# Side-chain changes in a minibinder against a Pedobacter XRE-family regulator

The target was an XRE-family helix-turn-helix protein from Pedobacter, a DNA-binding transcriptional regulator or possibly one domain of it.

Target sequence: MLDIGVTLRRYRDKYSYTQQYAADVIGISRVAYRKWENNEVDFSLSQLGKIADLYEISIQDIIMQSGFKKAKVVSQKHKARQYF

Starting sequence of the 70-residue minibinder: SEIEEIEEELAFNQEVIARLENLMEGAREERERSTSEERRQYYQDLFDFFSEKKAEAEGEVAESEAALAQ

Predicted complex (target, then binder):
């Protein structure tokens, strides 16, 4: 599974945005944005475009940073490294 | 167990393939609806990118299937 939610949280933390601010810019509710960060959404191309615009990155960057492999055998809380 | 790990990786990559197929369909549809050459090329590049990543996941699936066959 593409874990785009971890990428979203990483970028939001980087810019010190609140979930409410990110949601407002994208044009969705804060509750909906939280679901995006929890990876509870099968992201459409349109949703990826909104994320790309918000964080000033490409859709390709989002995909590349979200990984395609399952988490490493190590059990810890390496969100961005659920893939390797 | 080793087999369970391989089966989990197989299921993961099959899910990745399905997600990428949906994104490829979306990119194809947006390209078809685009009137400017810049937008058409943009969506073509996205389609090609998703296709490349799908091929990588398909390679992982093939490796997992070969491992389970042994």
């Amino acid at each position: 599974m593409l874990d785009i939610g971890v990428t979203l949280r990483r970028y939001r933390d980087k810019y010190s945005y609140t979930q409410q601010y990110a949601a407002d810019v994208i044009g969705i509710s804060r509750v909906a944005y939280r679901k995006w960060e929890n990876n509870e959404v099968d992201f459409s191309l349109s949703q990826l475009g909104k994320i790309a615009d918000l964080y000033e990155i490409s859709i390709q960057d989002i995909i590349m940073q979200s990984g395609f492999k399952k988490a490493k055998v190590v059990s810890q809380k390496h969100k961005a490294r659920q893939y390797f | 167990s080793e087999i369970e790990e391989i089966e989990e990786e197989l299921a993961f990559n099959q899910e990745v393939i399905a997600r990428l197929e949906n994104l490829m369909e979306g990119a194809r549809e947006e390209r078809e609806r685009s009137t400017s050459e810049e937008r058409r090329q943009y969506y073509q590049d996205l389609f090609d990118f998703f296709s490349e990543k799908k091929a990588e996941a398909e390679g992982e699936v093939a490796e997992s299937e070969a491992a389970l066959a042994q």

The site was largely hydrophobic. The target's helices presented Leu45, Leu48, Ile59, Gln60, Ile63 and Met64, while its loops contributed Met1, Asp42, Ser44 and Phe68. The binder's first helix lay mainly against the loops, and its second against the helical surface. All structures and outcomes described here were computed, and none was measured.

Each trial was compared with the parent sequence, meaning the best design up to that point, and mutations were carried forward only when they improved on it. Mutated positions always belong to the binder.

## 1. F12Y/E15Y

In the first helix, Phe12 rested against target Met1, Phe68 and Lys70, and Glu15 against Met1. Replacing both with tyrosine was predicted to be harmless, but brought no gain. Both rings touched target Met1, with Tyr12 hydrogen bonding to its backbone and Tyr15 to target Asp42. These bonds may only have offset the packing lost at position 12.

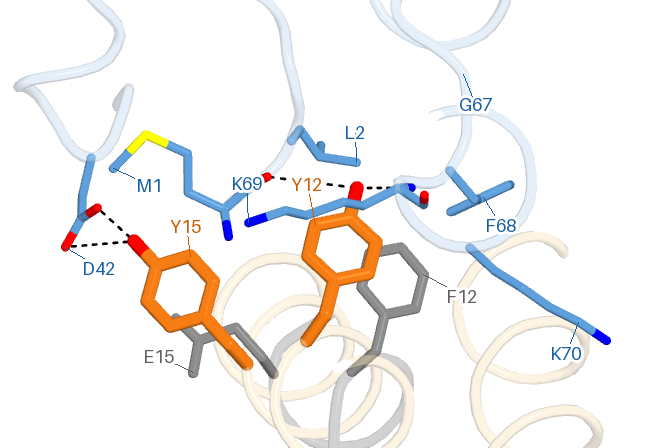
F12Y/E15Y near target Met1, Asp42 and Phe68, with old side chains in gray, new ones in orange and target residues in blue. Only one of the repeated predictions is pictured each time, with dashes for its possible hydrogen bonds; the text counts only contacts that most of the models share.

## 2. V16I

Val16, which lay against target Met1 and Phe68, was enlarged by one carbon. The calculation favored neither version. Ile16 met target Phe84 instead, and binder Arg19 stopped packing against target Asp42, so the extra bulk apparently just rearranged contacts.

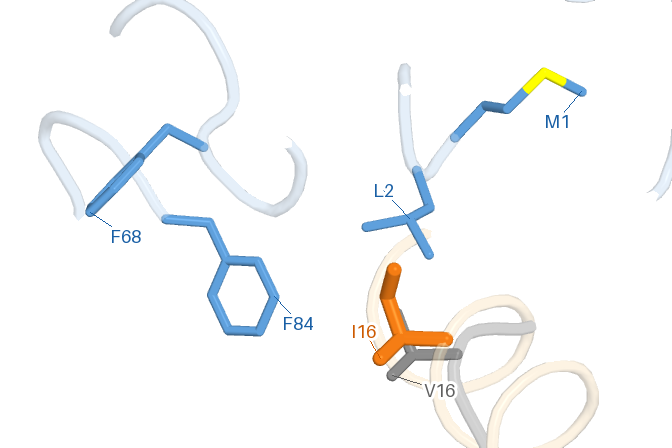
V16I with target Met1, Leu2, Phe68 and Phe84.

## 3. V16S/L20I/L46H/F50L

Val16 touched target Met1 and Phe68, while Leu20 had no consistent partner. In the second helix, Leu46 met target Ile59 and Gln60, and Phe50 covered target Leu45, Ile59 and Ile63. The combination was predicted to destabilize the complex severely, and the binder could not be placed reliably. Two polar substitutions and the loss of a ring probably removed too much hydrophobic surface, although no single mutation could be blamed.

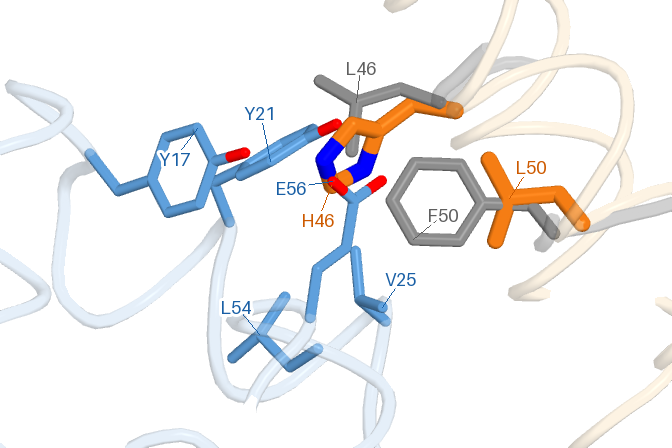
L46H/F50L, with the old binder superimposed on the new pose, near target Tyr17, Tyr21, Val25 and Leu54.

## 4. F12Q/L46T

Polar residues replaced Phe12, beside target Met1, Phe68 and Lys70, and Leu46, beside target Ile59 and Gln60. The variant was predicted to bind more weakly. Gln12 found no lasting partner and Thr46 kept only Ile59. The binder shifted, bringing its Tyr42 against target Ile59 with a hydrogen bond to that residue's backbone, but this seemingly did not repay the lost nonpolar packing.

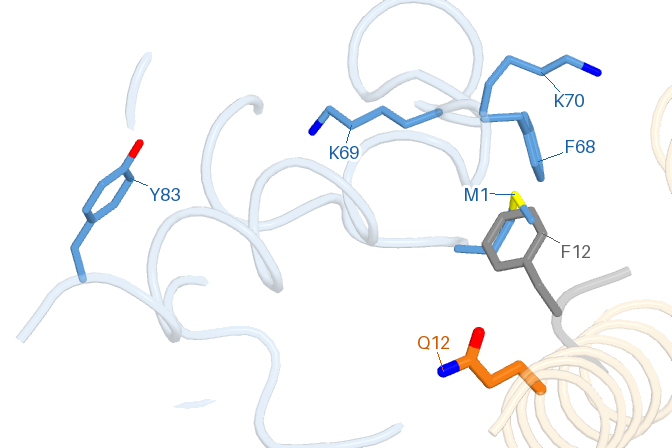
F12Q with target Met1, Phe68, Lys69 and Lys70.

## 5. Y42W/Y43A/L46F/F49L

Along the second helix, Tyr42 grazed target Ile59, Tyr43 met target Leu45, Leu46 touched target Ile59 and Gln60, and Phe49 lay across target Gln60, Ile63 and Met64. Changing them together was strongly disfavored by the calculation. No dependable binding arrangement emerged. Since the replacements were all hydrophobic, this face probably needed particular shapes as well as nonpolar character.

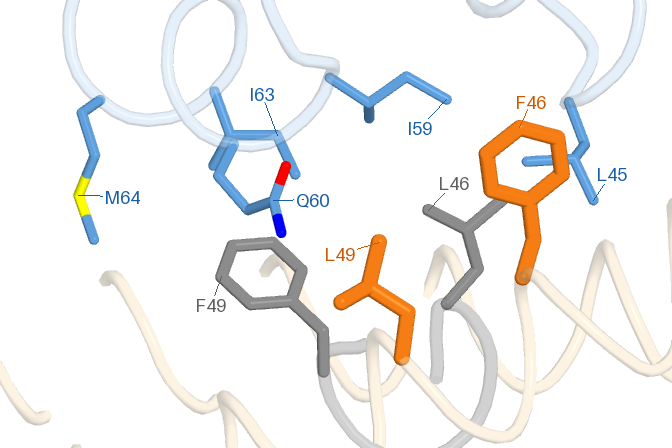
L46F/F49L with target Leu45, Ile59, Gln60, Ile63 and Met64.

## 6. F49Q

Phe49 alone was changed, removing the ring that covered target Gln60, Ile63 and Met64. The mutation was predicted to be very harmful, leaving the binder without a well-defined position. A flexible, polar amide was presumably a poor substitute for a broad ring over isoleucine and methionine.

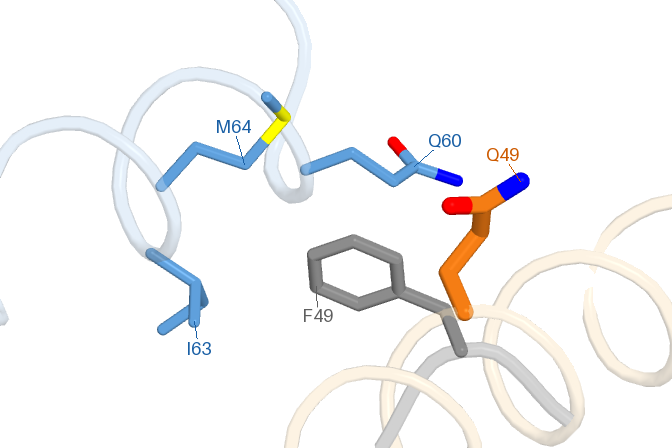
F49Q with target Gln60, Ile63 and Met64.

## 7. K53Q

Lys53, one helical turn beyond Phe49, leaned on target Met64 and Phe68. Glutamine here was predicted to stabilize the complex, and K53Q entered the parent sequence. Gln53 only brushed target Met64 and Lys69, but the binder moved and its Phe12 reached target Leu2. Removing a positive charge from beside hydrophobic residues and a target lysine may have allowed a better fit.

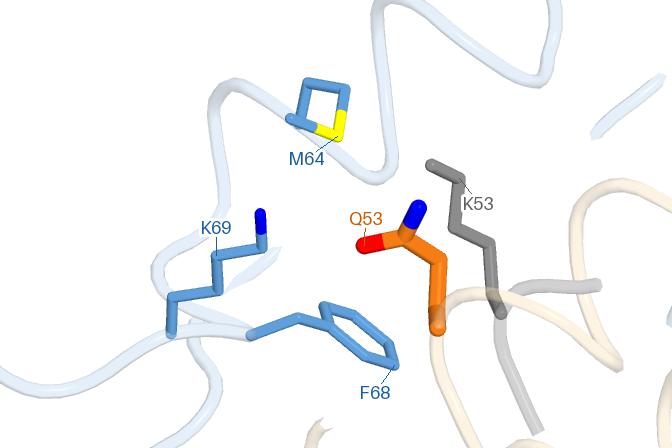
K53Q with target Met64, Phe68 and Lys69.

## 8. E9F

Glu9, early in the first helix, had no persistent contact with the target. Phenylalanine was predicted to leave binding about the same and was not retained. The ring lay against target Lys70 and Lys72, and binder Glu63 gained a salt bridge to Lys72. Contacts with flexible lysines at the edge of the site may have been worth little.

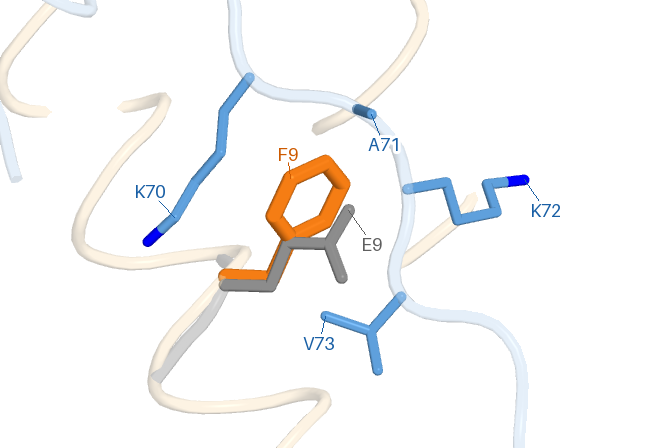
E9F with target Lys70, Ala71, Lys72 and Val73.

## 9. E15R

Glu15, now only skimming target Met1, had its charge reversed. The mutation was disfavored by the calculation. Arg15 made no stable contact, and packing was lost between binder Phe12 and target Leu2 and between binder Arg19 and target Asp42. Because neutral tyrosine had been tolerated in trial 1, the added positive charge was a plausible cause, perhaps through repulsion from neighboring Arg19.

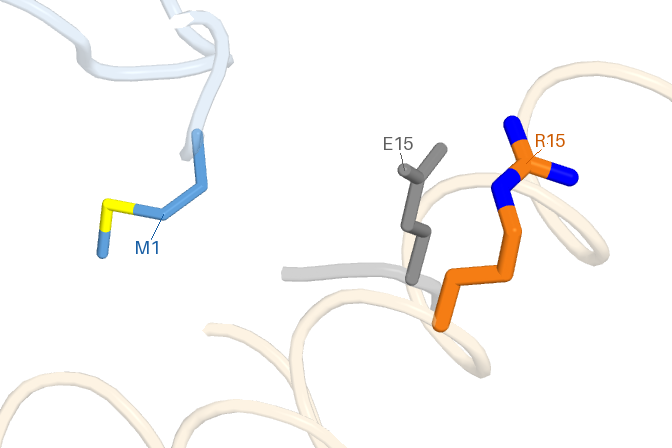
E15R beside target Met1.

## 10. E15F/Y43E

A ring replaced Glu15 at the edge of target Met1, and a carboxylate replaced Tyr43 against target Leu45. The variant was predicted to bind far more weakly, and its placement became uncertain. A charge beside leucine could have been costly, but its effect was not separated from that of E15F.

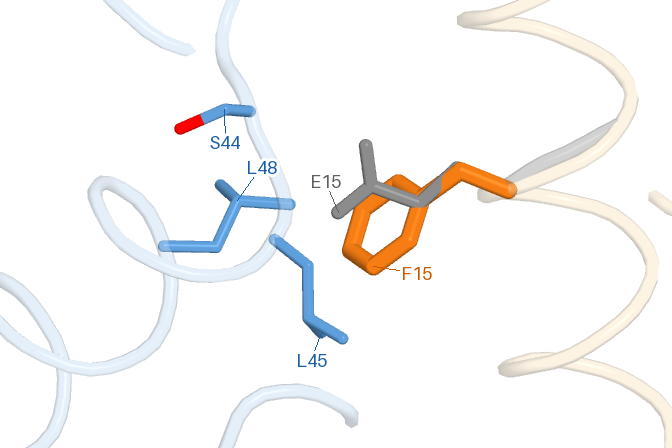
E15F, with the old binder superimposed on the new pose, near target Ser44, Leu45 and Leu48.

## 11. F12S

Phe12 by now contacted target Met1, Leu2, Phe68, Lys69 and Lys70. Reducing it to serine was predicted to be harmless, though without benefit, so Phe12 stayed. Ser12 hydrogen bonded to the backbone of target Met1, while a shift cost binder Arg19 and Leu23 their packing against target Asp42 and Leu45, respectively. The contacts did not explain why these losses mattered so little.

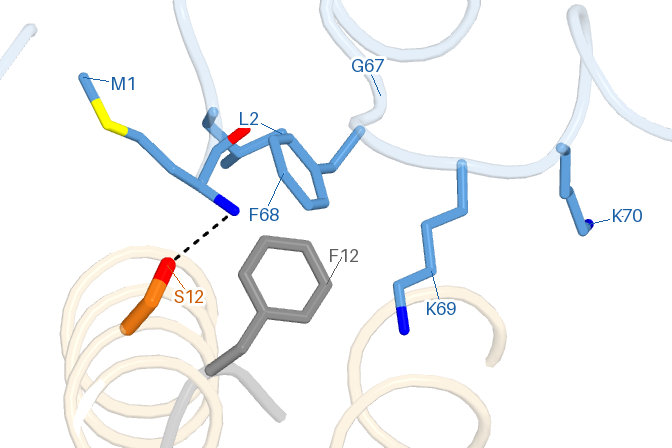
F12S with target Met1, Leu2, Phe68, Lys69 and Lys70.

## 12. R19F/G26A

In the first helix, Arg19 touched target Leu2 and formed a salt bridge with target Asp42, while Gly26 scarcely reached target Leu45. The double mutant was predicted to bind more tightly and became the parent sequence.

Phe19 settled among target Met1, Leu2, Phe43 and Phe68, and Ala26 met Leu45. As the binder moved, its Phe12, Tyr43 and Phe50 released target Leu2, Leu45 and Ile63, respectively. Burying a ring may have outweighed the salt bridge, and alanine also suits a helix better than glycine, so either mutation could have contributed.

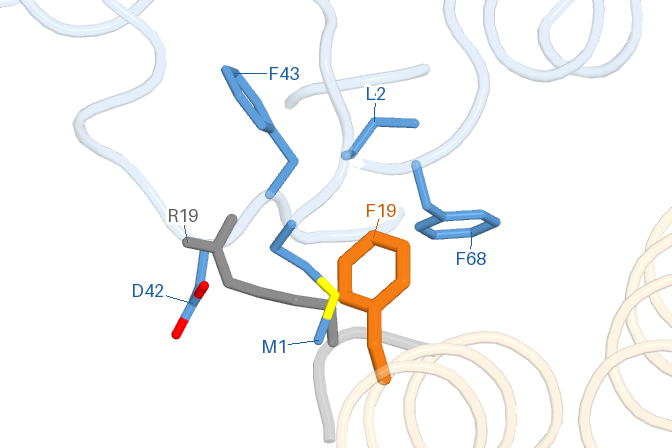
R19F with target Met1, Leu2, Asp42, Phe43 and Phe68.

## 13. V16M/A26L

Longer side chains replaced Val16, against target Met1 and Phe68, and Ala26, against target Leu45. The pair was predicted to destabilize the complex greatly, and no convincing docked arrangement remained. One or both positions probably lay too close to the target for a long side chain.

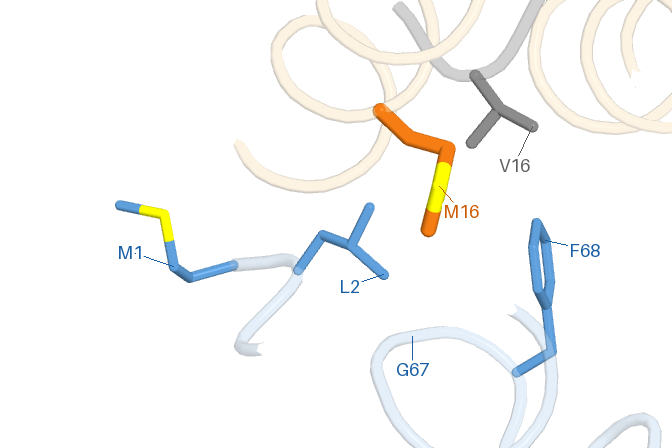
V16M with target Met1, Leu2, Gly67 and Phe68.

## 14. E30F

Glu30, late in the first helix, made only glancing contact with target Leu45. The calculation was indifferent to phenylalanine here, and the parent sequence was kept. The ring did pack against Leu45, but perhaps added little because binder Leu23, Ala26 and Phe50 already touched that residue.

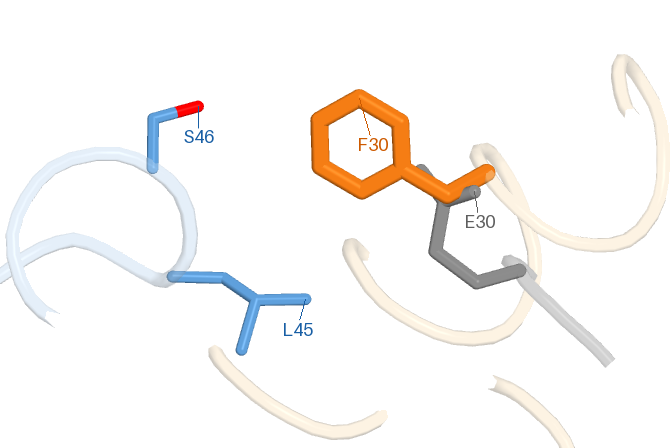
E30F with target Leu45 and Ser46.

## 15. F12M/F19M/L23I/E63K

Phe12 touched target Phe68 and Lys69; Phe19 met target Met1, Leu2, Phe43 and Phe68; and Leu23 covered target Ser44, Leu45 and Leu48. Glu63 had no regular partner. Together the mutations were predicted to be very harmful.

Met12 and Lys63 were unengaged, Met19 kept only target Met1 and Leu2, and Ile23 moved to target Ile63. In the displaced binder, Phe49 lost target Ile63, and Phe50 traded target Leu45 and Ile59 for Gln60 and Ile63. Reshaping the first helix had apparently disturbed the seating of both.

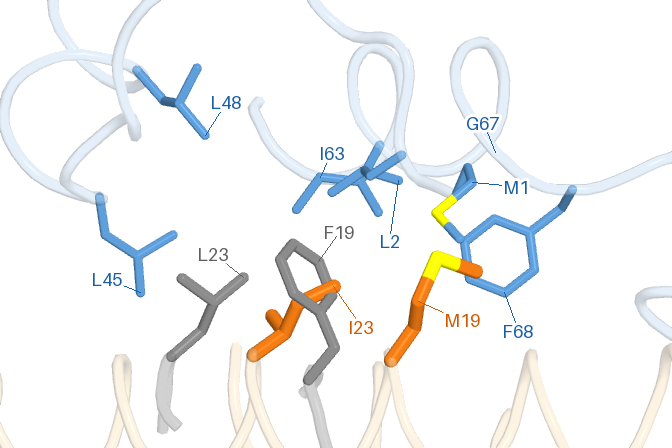
F19M/L23I with target Met1, Leu2, Leu45, Leu48, Ile63 and Phe68.

## 16. E15D/F19L/A26G/F50M

Smaller residues replaced Glu15 on target Met1, Phe19 among the target's loops, Ala26 on target Leu45, and Phe50 on target Leu45 and Ile59. The set was heavily disfavored by the calculation. Asp15 and Gly26 hardly reached their partners, Leu19 kept only target Leu2, and Met50 moved to target Ile63. Although the shift brought binder Phe12 onto target Met1, the interface was probably left underfilled.

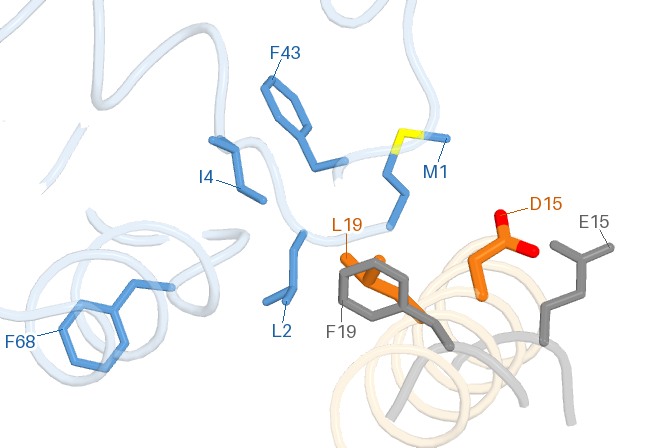
E15D/F19L with target Met1, Leu2, Ile4, Phe43 and Phe68.

## 17. E9F/V16T/E30F/Q41R

Glu9 and Glu30 lightly touched target Lys70 and Leu45, respectively, Val16 lay against target Met1 and Phe68, and Gln41 made no sustained contact. The combination was predicted to be helpful and became the parent sequence.

Phe9 met target Phe68, Thr16 target Leu2, and Phe30 target Leu45, while Arg41 remained free. The binder shifted, so that its Phe12 left target Lys69 and gained Met1 and Leu2, its Glu15 hydrogen bonded to the Met1 backbone, and its Phe19 and Leu20 released target Phe68. E9F and E30F had each been neutral alone, so the gain may have come from the other mutations or from their joint action.

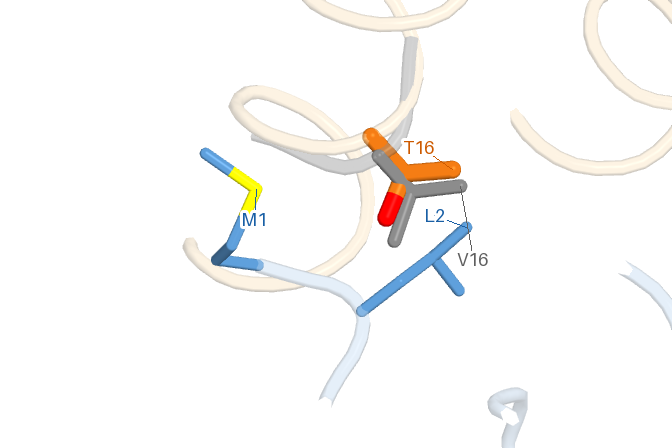
V16T, with the old binder superimposed on the new pose, near target Met1 and Leu2.

## 18. Y43F

Binder Tyr43 no longer held any steady contact with the target. Removing its hydroxyl was predicted to leave binding essentially unchanged, and the mutation was not kept. The new ring reached target Leu45, and binder Leu46 regained target Gln60, but these additions were presumably too peripheral to matter.

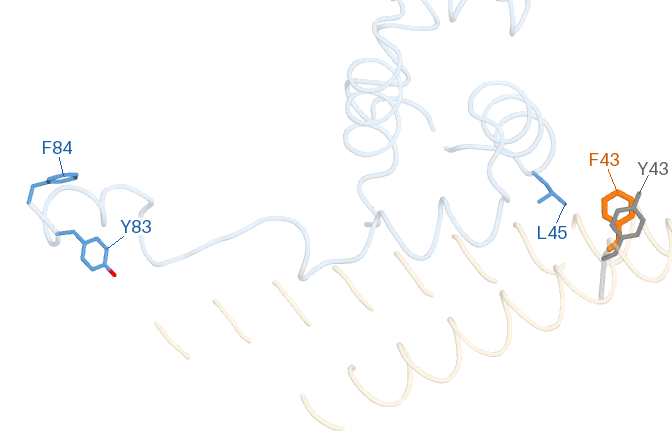
Y43F with target Leu45, Tyr83 and Phe84.

## The resulting design and the target's preferences

The best design was that of trial 17, which carried E9F/V16T/R19F/G26A/E30F/Q41R/K53Q. It was predicted to bind far more tightly than the starting design, through a confidently modelled interface.

Final sequence: SEIEEIEEFLAFNQETIAFLENLMEAAREFRERSTSEERRRYYQDLFDFFSEQKAEAEGEVAESEAALAQ

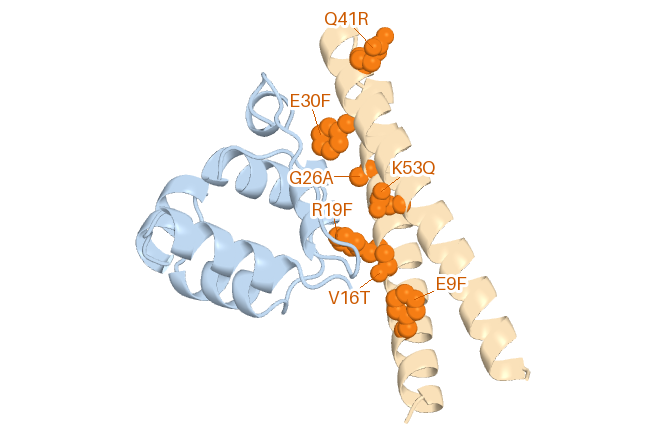
The final complex, with the target in pale blue, the binder in pale orange and side chains that differ from the start as orange spheres.

The predictions favored a closely fitted hydrophobic face across both binder helices. On the second helix, the clearest requirement was Phe49 over target Gln60, Ile63 and Met64. Beside it, Leu46 met target Ile59 and Phe50 spanned target Leu45 and Ile59, although these two were tested only in combinations. Neutral glutamine was preferred to lysine at position 53.

On the first helix, the predictions favored an aromatic Phe19 against target Met1, Leu2, Ile4 and Phe43, together with a small Ala26 against target Leu45, where Leu23 and Phe30 also packed. Phe9 and Phe12 covered target Phe68, though position 12 had tolerated tyrosine and serine. Position 16 accepted the beta-branched valine, isoleucine and threonine, and glutamate suited position 15 beside target Met1.

The calculations argued directly against glutamine at position 49 and arginine at 15. Less directly, from combined mutations, they argued against long side chains at 16 and 26, polar ones at 46, a negative charge at 43, and loss of the rings at 19 and 50.